User: I want to learn what improves a nanobody against a WXG100 family type VII secretion target from Eisenbergiella tayi. Numbering runs sequentially along each chain.
Target sequence: MAGINGVAEEAKSLADSIIRNVAAYEVLIDEMGRLVKGLNAGWADEKYDEVVESVTAMQNNIKTVNENLVQMTKSLHSYAEYLYMLKHMGVI
Starting nanobody: QVQLVESVGGLVQPGDSLRLSCAASGPGFHLYDVAWFRQVPGKEREFVSHIDAFGTTKYADSVEGRFTISRDSAKRTVYLQMNTLAPEDTAAYYCAARLRNYNDPTRPENYDSWGQGTLVTVSS
How does this design sit?

Reply: It is modelled against helices of the target, using all three of its variable loops. In CDR1, Pro27 lies on the target's Val27, His30 on Glu26, and Leu31 on Val22 and Ala23. In CDR2, Phe54 covers the target's Val70 and Lys74. In CDR3, Leu99 nestles against Ile19, Arg20 and Ala23, while Tyr102 meets Lys12 and His77. Both structures and outcomes are computed, not measured: each mutation's effect is inferred from how favorably a structure prediction model rates the interface. The starting design is the first template, and a variant replaces it only if it is predicted to bind better.

User: Take G28D and H30A in CDR1 with R100K and Y102K in CDR3. What outcome for binding would you anticipate?

Reply: A predicted decline. The template's Tyr102 rests on the target's Lys12 and His77; the variant has no reliably placed contacts at any of the four positions. One likely problem is Lys102, which loses the aromatic ring and brings a positive charge towards Lys12. With four mutations together, the blame can't be assigned.

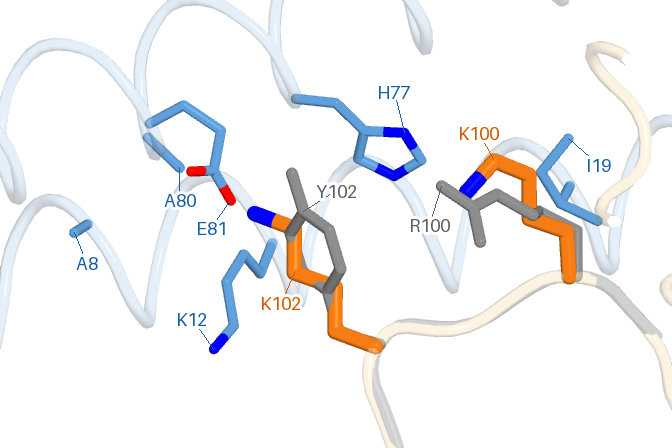
Y102K and R100K laid onto the earlier design's pose, old side chains gray and new ones orange, with Lys12, Ile19 and His77 among the target residues in blue. In every panel, a dashed line is a polar contact in that particular model; only those that persist from model to model count as bonds in the text.

User: True or false: D33V in CDR1, with R100W and Y102D in CDR3, makes a weaker binder.

Reply: True, by prediction. Asp33 has no steady target contact in the template, and Arg100 only grazes the target's Asp16, Ile19 and His77. Tyr102 does more, against Lys12 and His77. None of the replacements is placed with confidence. Asp102 could in principle attract Lys12, so charge doesn't explain this result, and the contacts don't say which mutation hurts.

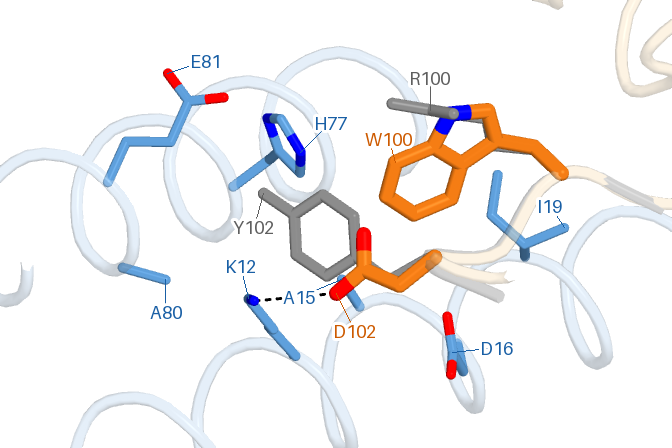
Y102D and R100W, shown with Lys12, Asp16, Ile19 and His77 of the target.

User: I'm planning to introduce P27L and L31T in CDR1, plus L99F and Y102K in CDR3. What happens to binding?

Reply: It is predicted to decrease. All four template residues have real contacts: Pro27 with the target's Val27, Leu31 with Val22 and Ala23, Leu99 with Ile19, Arg20 and Ala23, and Tyr102 with Lys12 and His77. None can be confirmed in the variant. Thr31 is probably a poorer match for a greasy patch, though it is only one of four suspects.

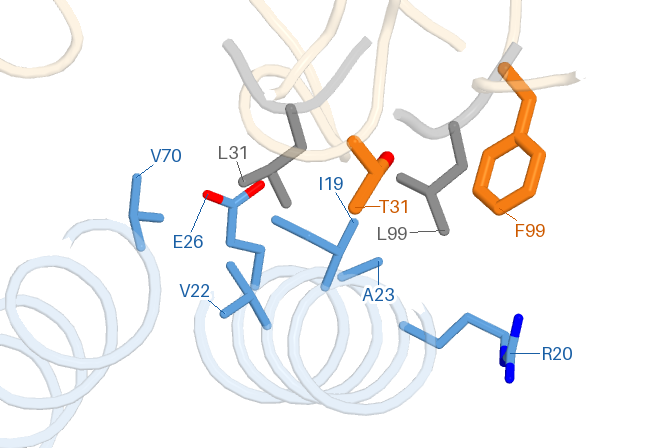
L31T and L99F, shown with Ile19, Arg20, Val22 and Ala23 of the target.

User: Will the target be bound less tightly after L31Y in CDR1 and Y102R in CDR3?

Reply: Yes, less tightly, according to the model. Leu31 sits on Val22 and Ala23 of the target, and Tyr102 on Lys12 and His77; neither new side chain has a dependable position. Arg102 probably suffers from sharing its positive charge with Lys12. Whether Tyr31 also does harm can't be separated here.

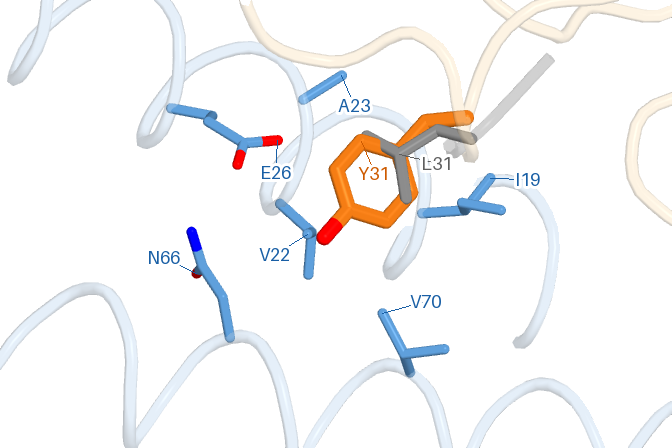
L31Y, shown with Ile19, Val22, Ala23 and Val70 of the target.

User: Is the binder improved by L31G and Y102P?

Reply: It appears not; binding is predicted to worsen. Glycine has no side chain to replace Leu31 on the target's Val22 and Ala23, and proline lacks the aromatic ring that Tyr102 lays against Lys12 and His77. Those losses plausibly explain the drop, but the pair is untangled by nothing here, and the variant's own contacts are too uncertain to read.

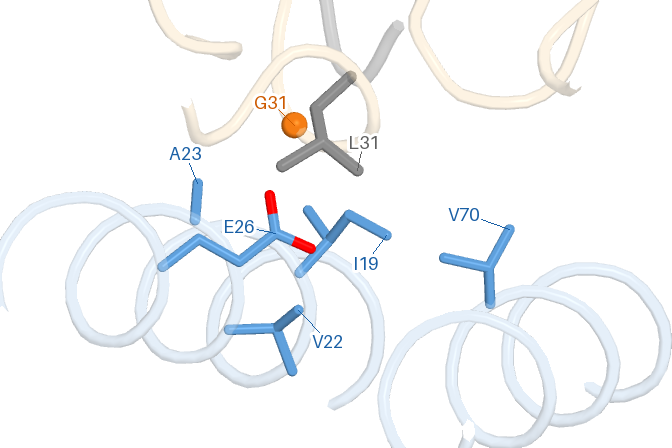
L31G, shown with Ile19, Val22, Ala23 and Glu26 of the target.

User: What's the effect of G28P in CDR1, F54N in CDR2 and L99Q in CDR3?

Reply: Negative, as predicted. Gly28 makes only slight contact with the target's Glu26, but Phe54 covers Val70 and Lys74, and Leu99 covers Ile19, Arg20 and Ala23. Asn54 and Gln99 put polar groups where greasy side chains had been, a likely handicap. No replacement has a trustworthy placement.

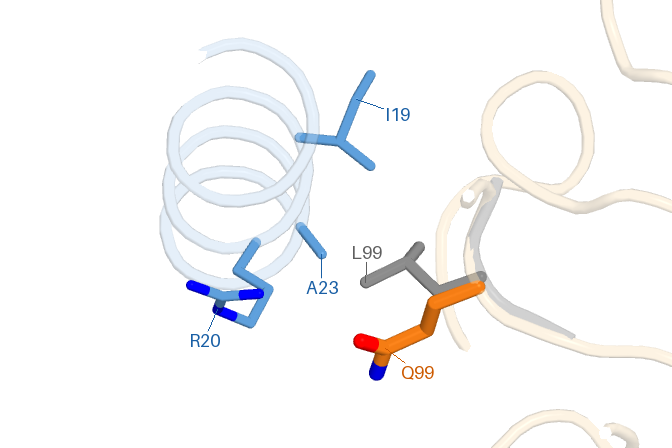
L99Q laid onto the earlier design's pose, with Ile19, Arg20 and Ala23 of the target.

User: Now L31R in CDR1 and F54W in CDR2. What outcome would you anticipate?

Reply: A decline, on the prediction. Leu31 touches the target's Val22 and Ala23, and Phe54 touches Val70 and Lys74; the model fixes neither Arg31 nor Trp54 securely. Arg31 looks the likelier culprit, since it offers a charge to a nonpolar patch, whereas Trp54 at least stays aromatic. That remains an inference.

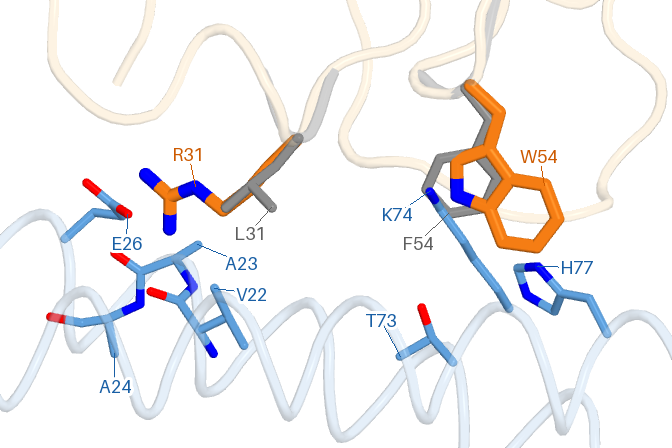
F54W and L31R laid onto the earlier design's pose, with Val22, Ala23, Thr73 and His77 of the target.

User: True or false: F54L in CDR2, with N101F and Y102P in CDR3, weakens the binder.

Reply: True; it is predicted to become weaker. Two aromatic residues go: Phe54, which covers the target's Val70 and Lys74, and Tyr102, which meets Lys12 and His77. Losing those rings may be the cost. Asn101 only brushes Asp16, and Phe101 gains no contact that can be trusted. The three effects can't be separated.

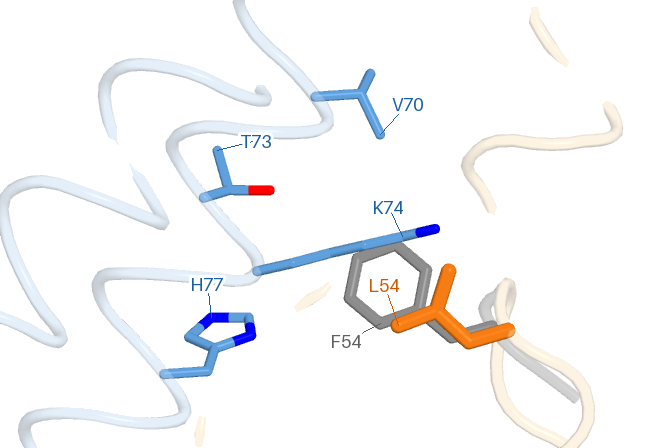
F54L laid onto the earlier design's pose, with Val70, Thr73, Lys74 and His77 of the target.

User: I'm planning P27K and L31W, both in CDR1. What happens to binding?

Reply: Binding is expected to decrease. Pro27 lies against the target's Val27 and Leu31 against Val22 and Ala23, and the variant shows no secure substitute for either. Trp31 is nonpolar enough for its patch, so bulk may be the trouble. Lys27 could equally be responsible.

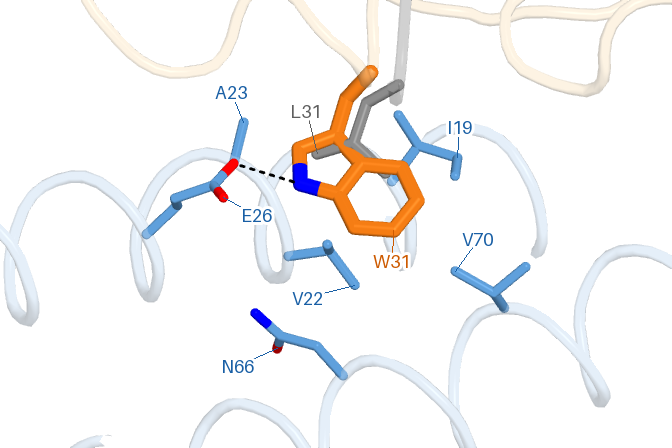
L31W, shown with Ile19, Val22, Ala23 and Val70 of the target.

User: Will the target be bound less tightly after L31G in CDR1 and N101G in CDR3?

Reply: Yes, less tightly, the model predicts. Leu31 has the firmer contacts, with the target's Val22 and Ala23, while Asn101 only skims Asp16. Removing the Leu31 side chain is therefore the more probable cause, though N101G was not tested apart from it. Neither glycine is confidently positioned.

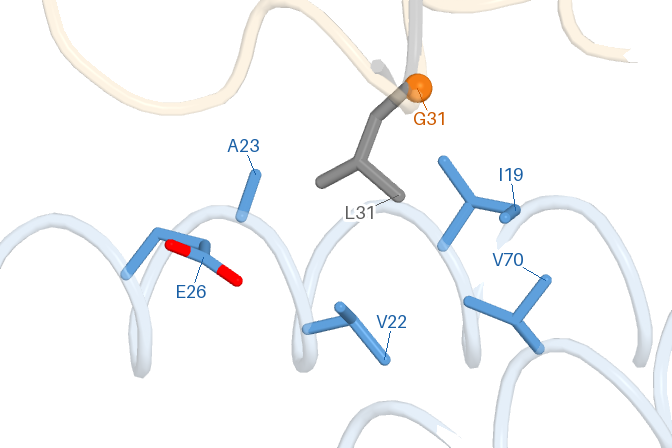
L31G laid onto the earlier design's pose, with Ile19, Val22, Ala23 and Val70 of the target.

User: Is the binder improved by P27Y and L31F in CDR1, with R100G in CDR3?

Reply: It appears not; the prediction is worse binding. The template's contacts from Pro27 to the target's Val27, and from Leu31 to Val22 and Ala23, have no dependable replacement. Arg100's light touches on Asp16, Ile19 and His77 are also unconfirmed. Phe31 is greasy but larger than leucine, so size may again matter, without being proven.

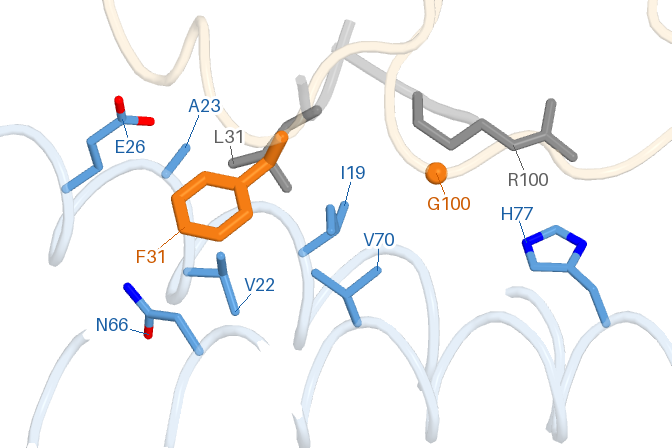
L31F and R100G, shown with Ile19, Val22, Ala23 and His77 of the target.

User: What's the effect of L31V in CDR1 and A53I in CDR2?

Reply: Positive, by prediction, so this variant becomes the template. Val31 keeps Leu31's contacts with the target's Val22 and Ala23 and adds Ile19. Ile53 lightly touches Ile19 and Val70, where Ala53 had no steady contact. Pro27 also reaches Asp30, and Arg100 settles on Ile19. A compact, greasy residue 31 seems to suit this patch, but the two mutations share the credit.

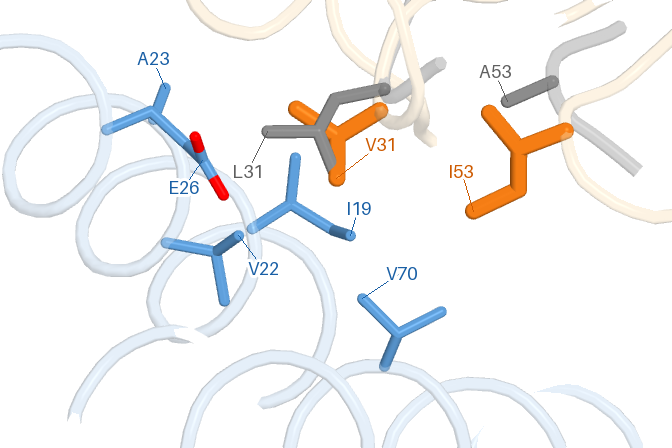
L31V and A53I, shown with Ile19, Val22, Ala23 and Val70 of the target.

User: From that template, what would you anticipate for P27D in CDR1 and I53P in CDR2?

Reply: A large predicted decline. Pro27 now lies among the target's Glu26, Val27 and Asp30, so Asp27 would bring a negative charge towards two others. That repulsion is a reasonable suspect. Ile53's light contacts with Ile19 and Val70 are also lost from confident view, so I53P may contribute.

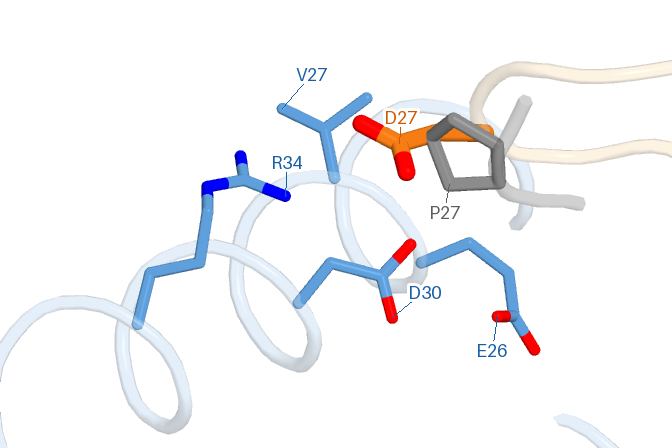
P27D, shown with Glu26, Val27, Asp30 and Arg34 of the target.

User: True or false: G28E and H30R in CDR1, F54W in CDR2 and Y102D in CDR3 together make a weaker binder.

Reply: False; it is predicted to become a much stronger one, and it is the new template. Glu28 rests on the target's Ala23. Arg30 exchanges His30's contact with Glu26 for a salt bridge to Glu67 and packing on Val70. Trp54's side chain hydrogen-bonds to Thr73 and to the backbone of Val70, and also covers Lys74 and His77. Asp102 forms a salt bridge with Lys12 and a hydrogen bond with His77. Matched charges probably help, but the gain belongs to the set.

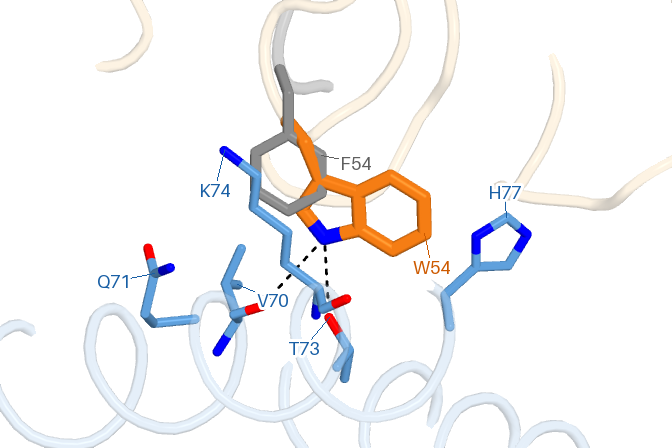
F54W, shown with Val70, Thr73, Lys74 and His77 of the target.

User: I'm planning V31L and Y32W in CDR1, W54F in CDR2 and R100W in CDR3. What happens to binding?

Reply: Binding is predicted to decrease greatly. Leu31 loses the target's Ile19 but keeps Val22 and Ala23, and residue 32 has no steady contact either way. Phe54 returns to Val70 and Lys74 without tryptophan's two hydrogen bonds, a plausible cost. Trp100 actually gains contacts, with Ala15, Ile19, Thr73 and His77, so contact alone doesn't account for the result.

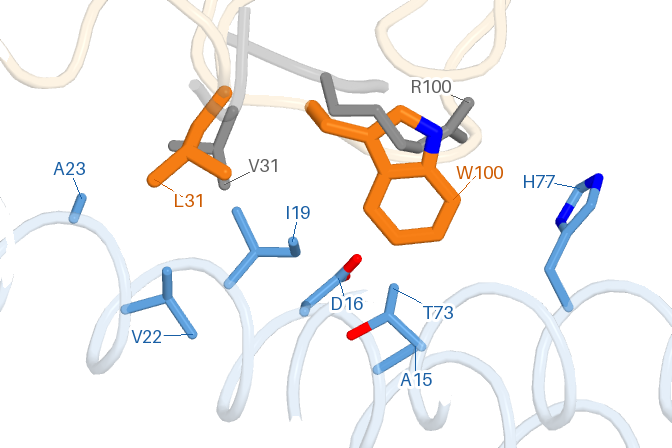
V31L and R100W, shown with Ala15, Ile19, Val22 and His77 of the target.

User: Will the target be bound less tightly after R30W in CDR1 and D102T in CDR3?

Reply: Yes, far less tightly, by prediction. The template's Arg30 pairs with the target's Glu67, and Asp102 pairs with Lys12. Tryptophan and threonine carry no charge, so neither salt bridge can survive, which probably explains much of the loss. How it divides between the two sites is unknown.

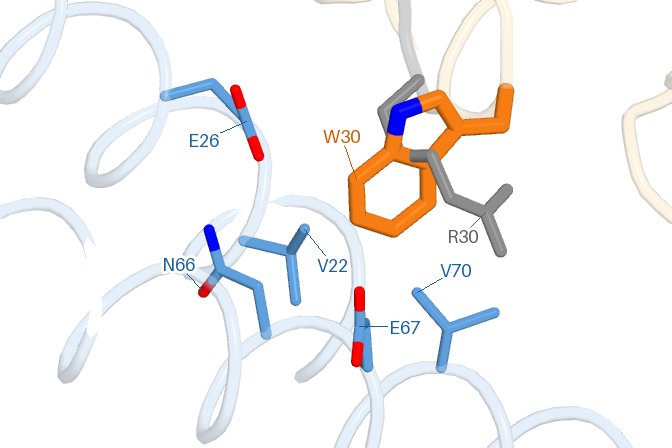
R30W, shown with Val22, Glu26, Glu67 and Val70 of the target.

User: Is the binder improved by P27A and V31A in CDR1, W54Y in CDR2 and R100Y in CDR3?

Reply: It appears not; binding is predicted to worsen greatly. Pro27 touches the target's Glu26, Val27 and Asp30, and Val31 touches Ile19, Val22 and Ala23. Alanine is smaller at both sites and probably covers less. Trp54's hydrogen bonds and Arg100's contact with Ile19 can't be confirmed for the new tyrosines either, so no single mutation takes the blame.

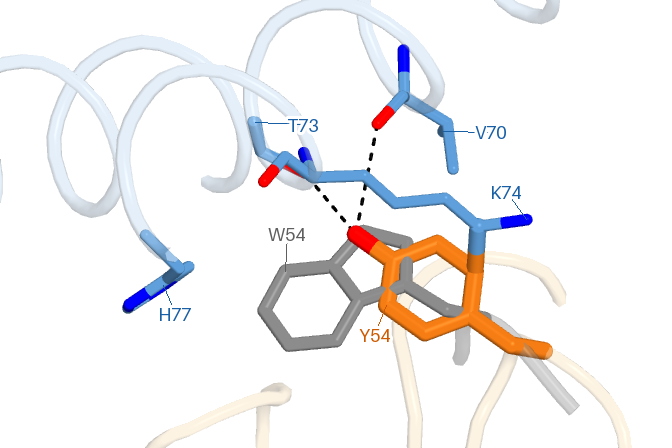
W54Y, shown with Val70, Thr73, Lys74 and His77 of the target.

User: What's the effect of W54Y in CDR2 with R100H and N101L in CDR3?

Reply: Positive, by prediction, and the variant becomes the template. Tyr54 keeps a hydrogen bond to the target's Thr73, swaps the one to Val70's backbone for one to Lys74's, and still covers Lys74 and His77. His100 stays on Ile19. Leu101 gains Asp16 and Arg20, which Asn101 did not hold steadily. Asp102 keeps its salt bridge with Lys12, but loses its hydrogen bond to His77 and lies near the like-charged Glu9. Leu101's added contact may help, though the three mutations are not separated.

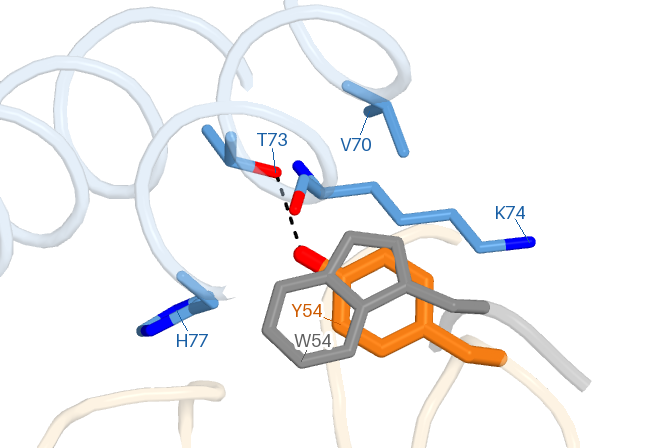
W54Y, shown with Val70, Thr73, Lys74 and His77 of the target.

User: And Y54F in CDR2 with L101A in CDR3: what would you anticipate?

Reply: A large predicted decline, so the template stands. Phe54 covers the target's Val70 and Lys74 but, lacking tyrosine's hydroxyl, loses the hydrogen bonds to Thr73 and Lys74's backbone. Ala101 no longer reaches Asp16 or Arg20. Nearby, Leu99 leaves Arg20 and the backbone of Asp102 loses its hydrogen bond to Asp16. Both mutations plausibly hurt; their shares are unknown.

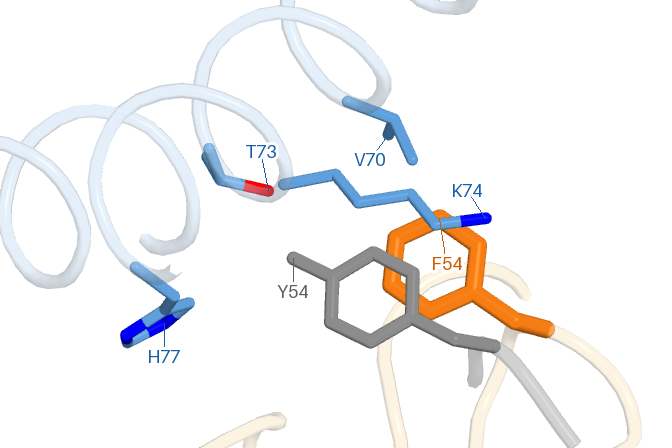
Y54F, shown with Val70, Thr73, Lys74 and His77 of the target.

User: Which design finishes best, and what does this target want from a binder?

Reply: The best is the variant carrying W54Y, R100H and N101L on top of the earlier gains, predicted to bind far better than the starting design.
Final nanobody: QVQLVESVGGLVQPGDSLRLSCAASGPEFRVYDVAWFRQVPGKEREFVSHIDIYGTTKYADSVEGRFTISRDSAKRTVYLQMNTLAPEDTAAYYCAARLHLDNDPTRPENYDSWGQGTLVTVSS

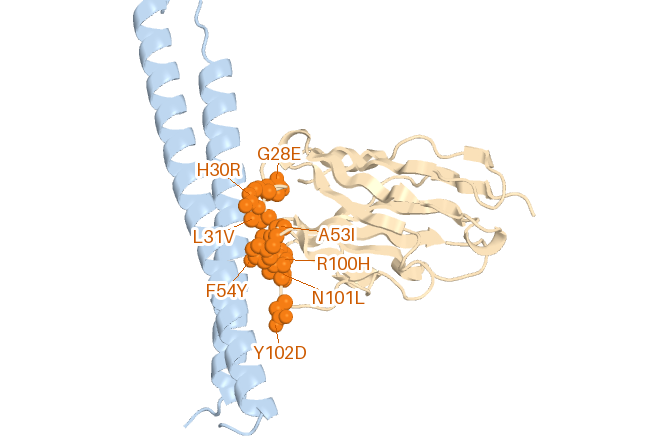
The whole final complex, target pale blue and binder pale orange, with the side chains that differ from the start as orange spheres.

User: So what should I carry away, position by position?

Reply: These are the model's preferences, and whether any design really binds is unknown.

In CDR1, the predictions favor keeping Pro27 near the target's Glu26, Val27 and Asp30; every replacement came in a losing variant, always with company. They favor valine at 31, against Ile19, Val22 and Ala23. Glycine, alanine, polar, charged and aromatic residues there all accompanied declines. Arginine at 30 suits Glu67, and Glu28 fits the best design, though its own share is untested.

In CDR2, position 54 favors an aromatic side chain that can also hydrogen-bond near Thr73 and Lys74. Tyrosine is in the best design, but both tyrosine and tryptophan also appeared in losing combinations, so neighbors matter.

In CDR3, leucine at 99 and 101 covers Ile19, Arg20 and Asp16. Aspartate at 102 pairs with Lys12, though it failed in one early combination; lysine or arginine there is best avoided. Position 100 tolerates histidine, and a larger residue with more contacts was no guarantee of a gain.

Overall, the predictions favor compact greasy contacts at the center, opposite charges facing Glu67 and Lys12, and no added negative charge at position 27.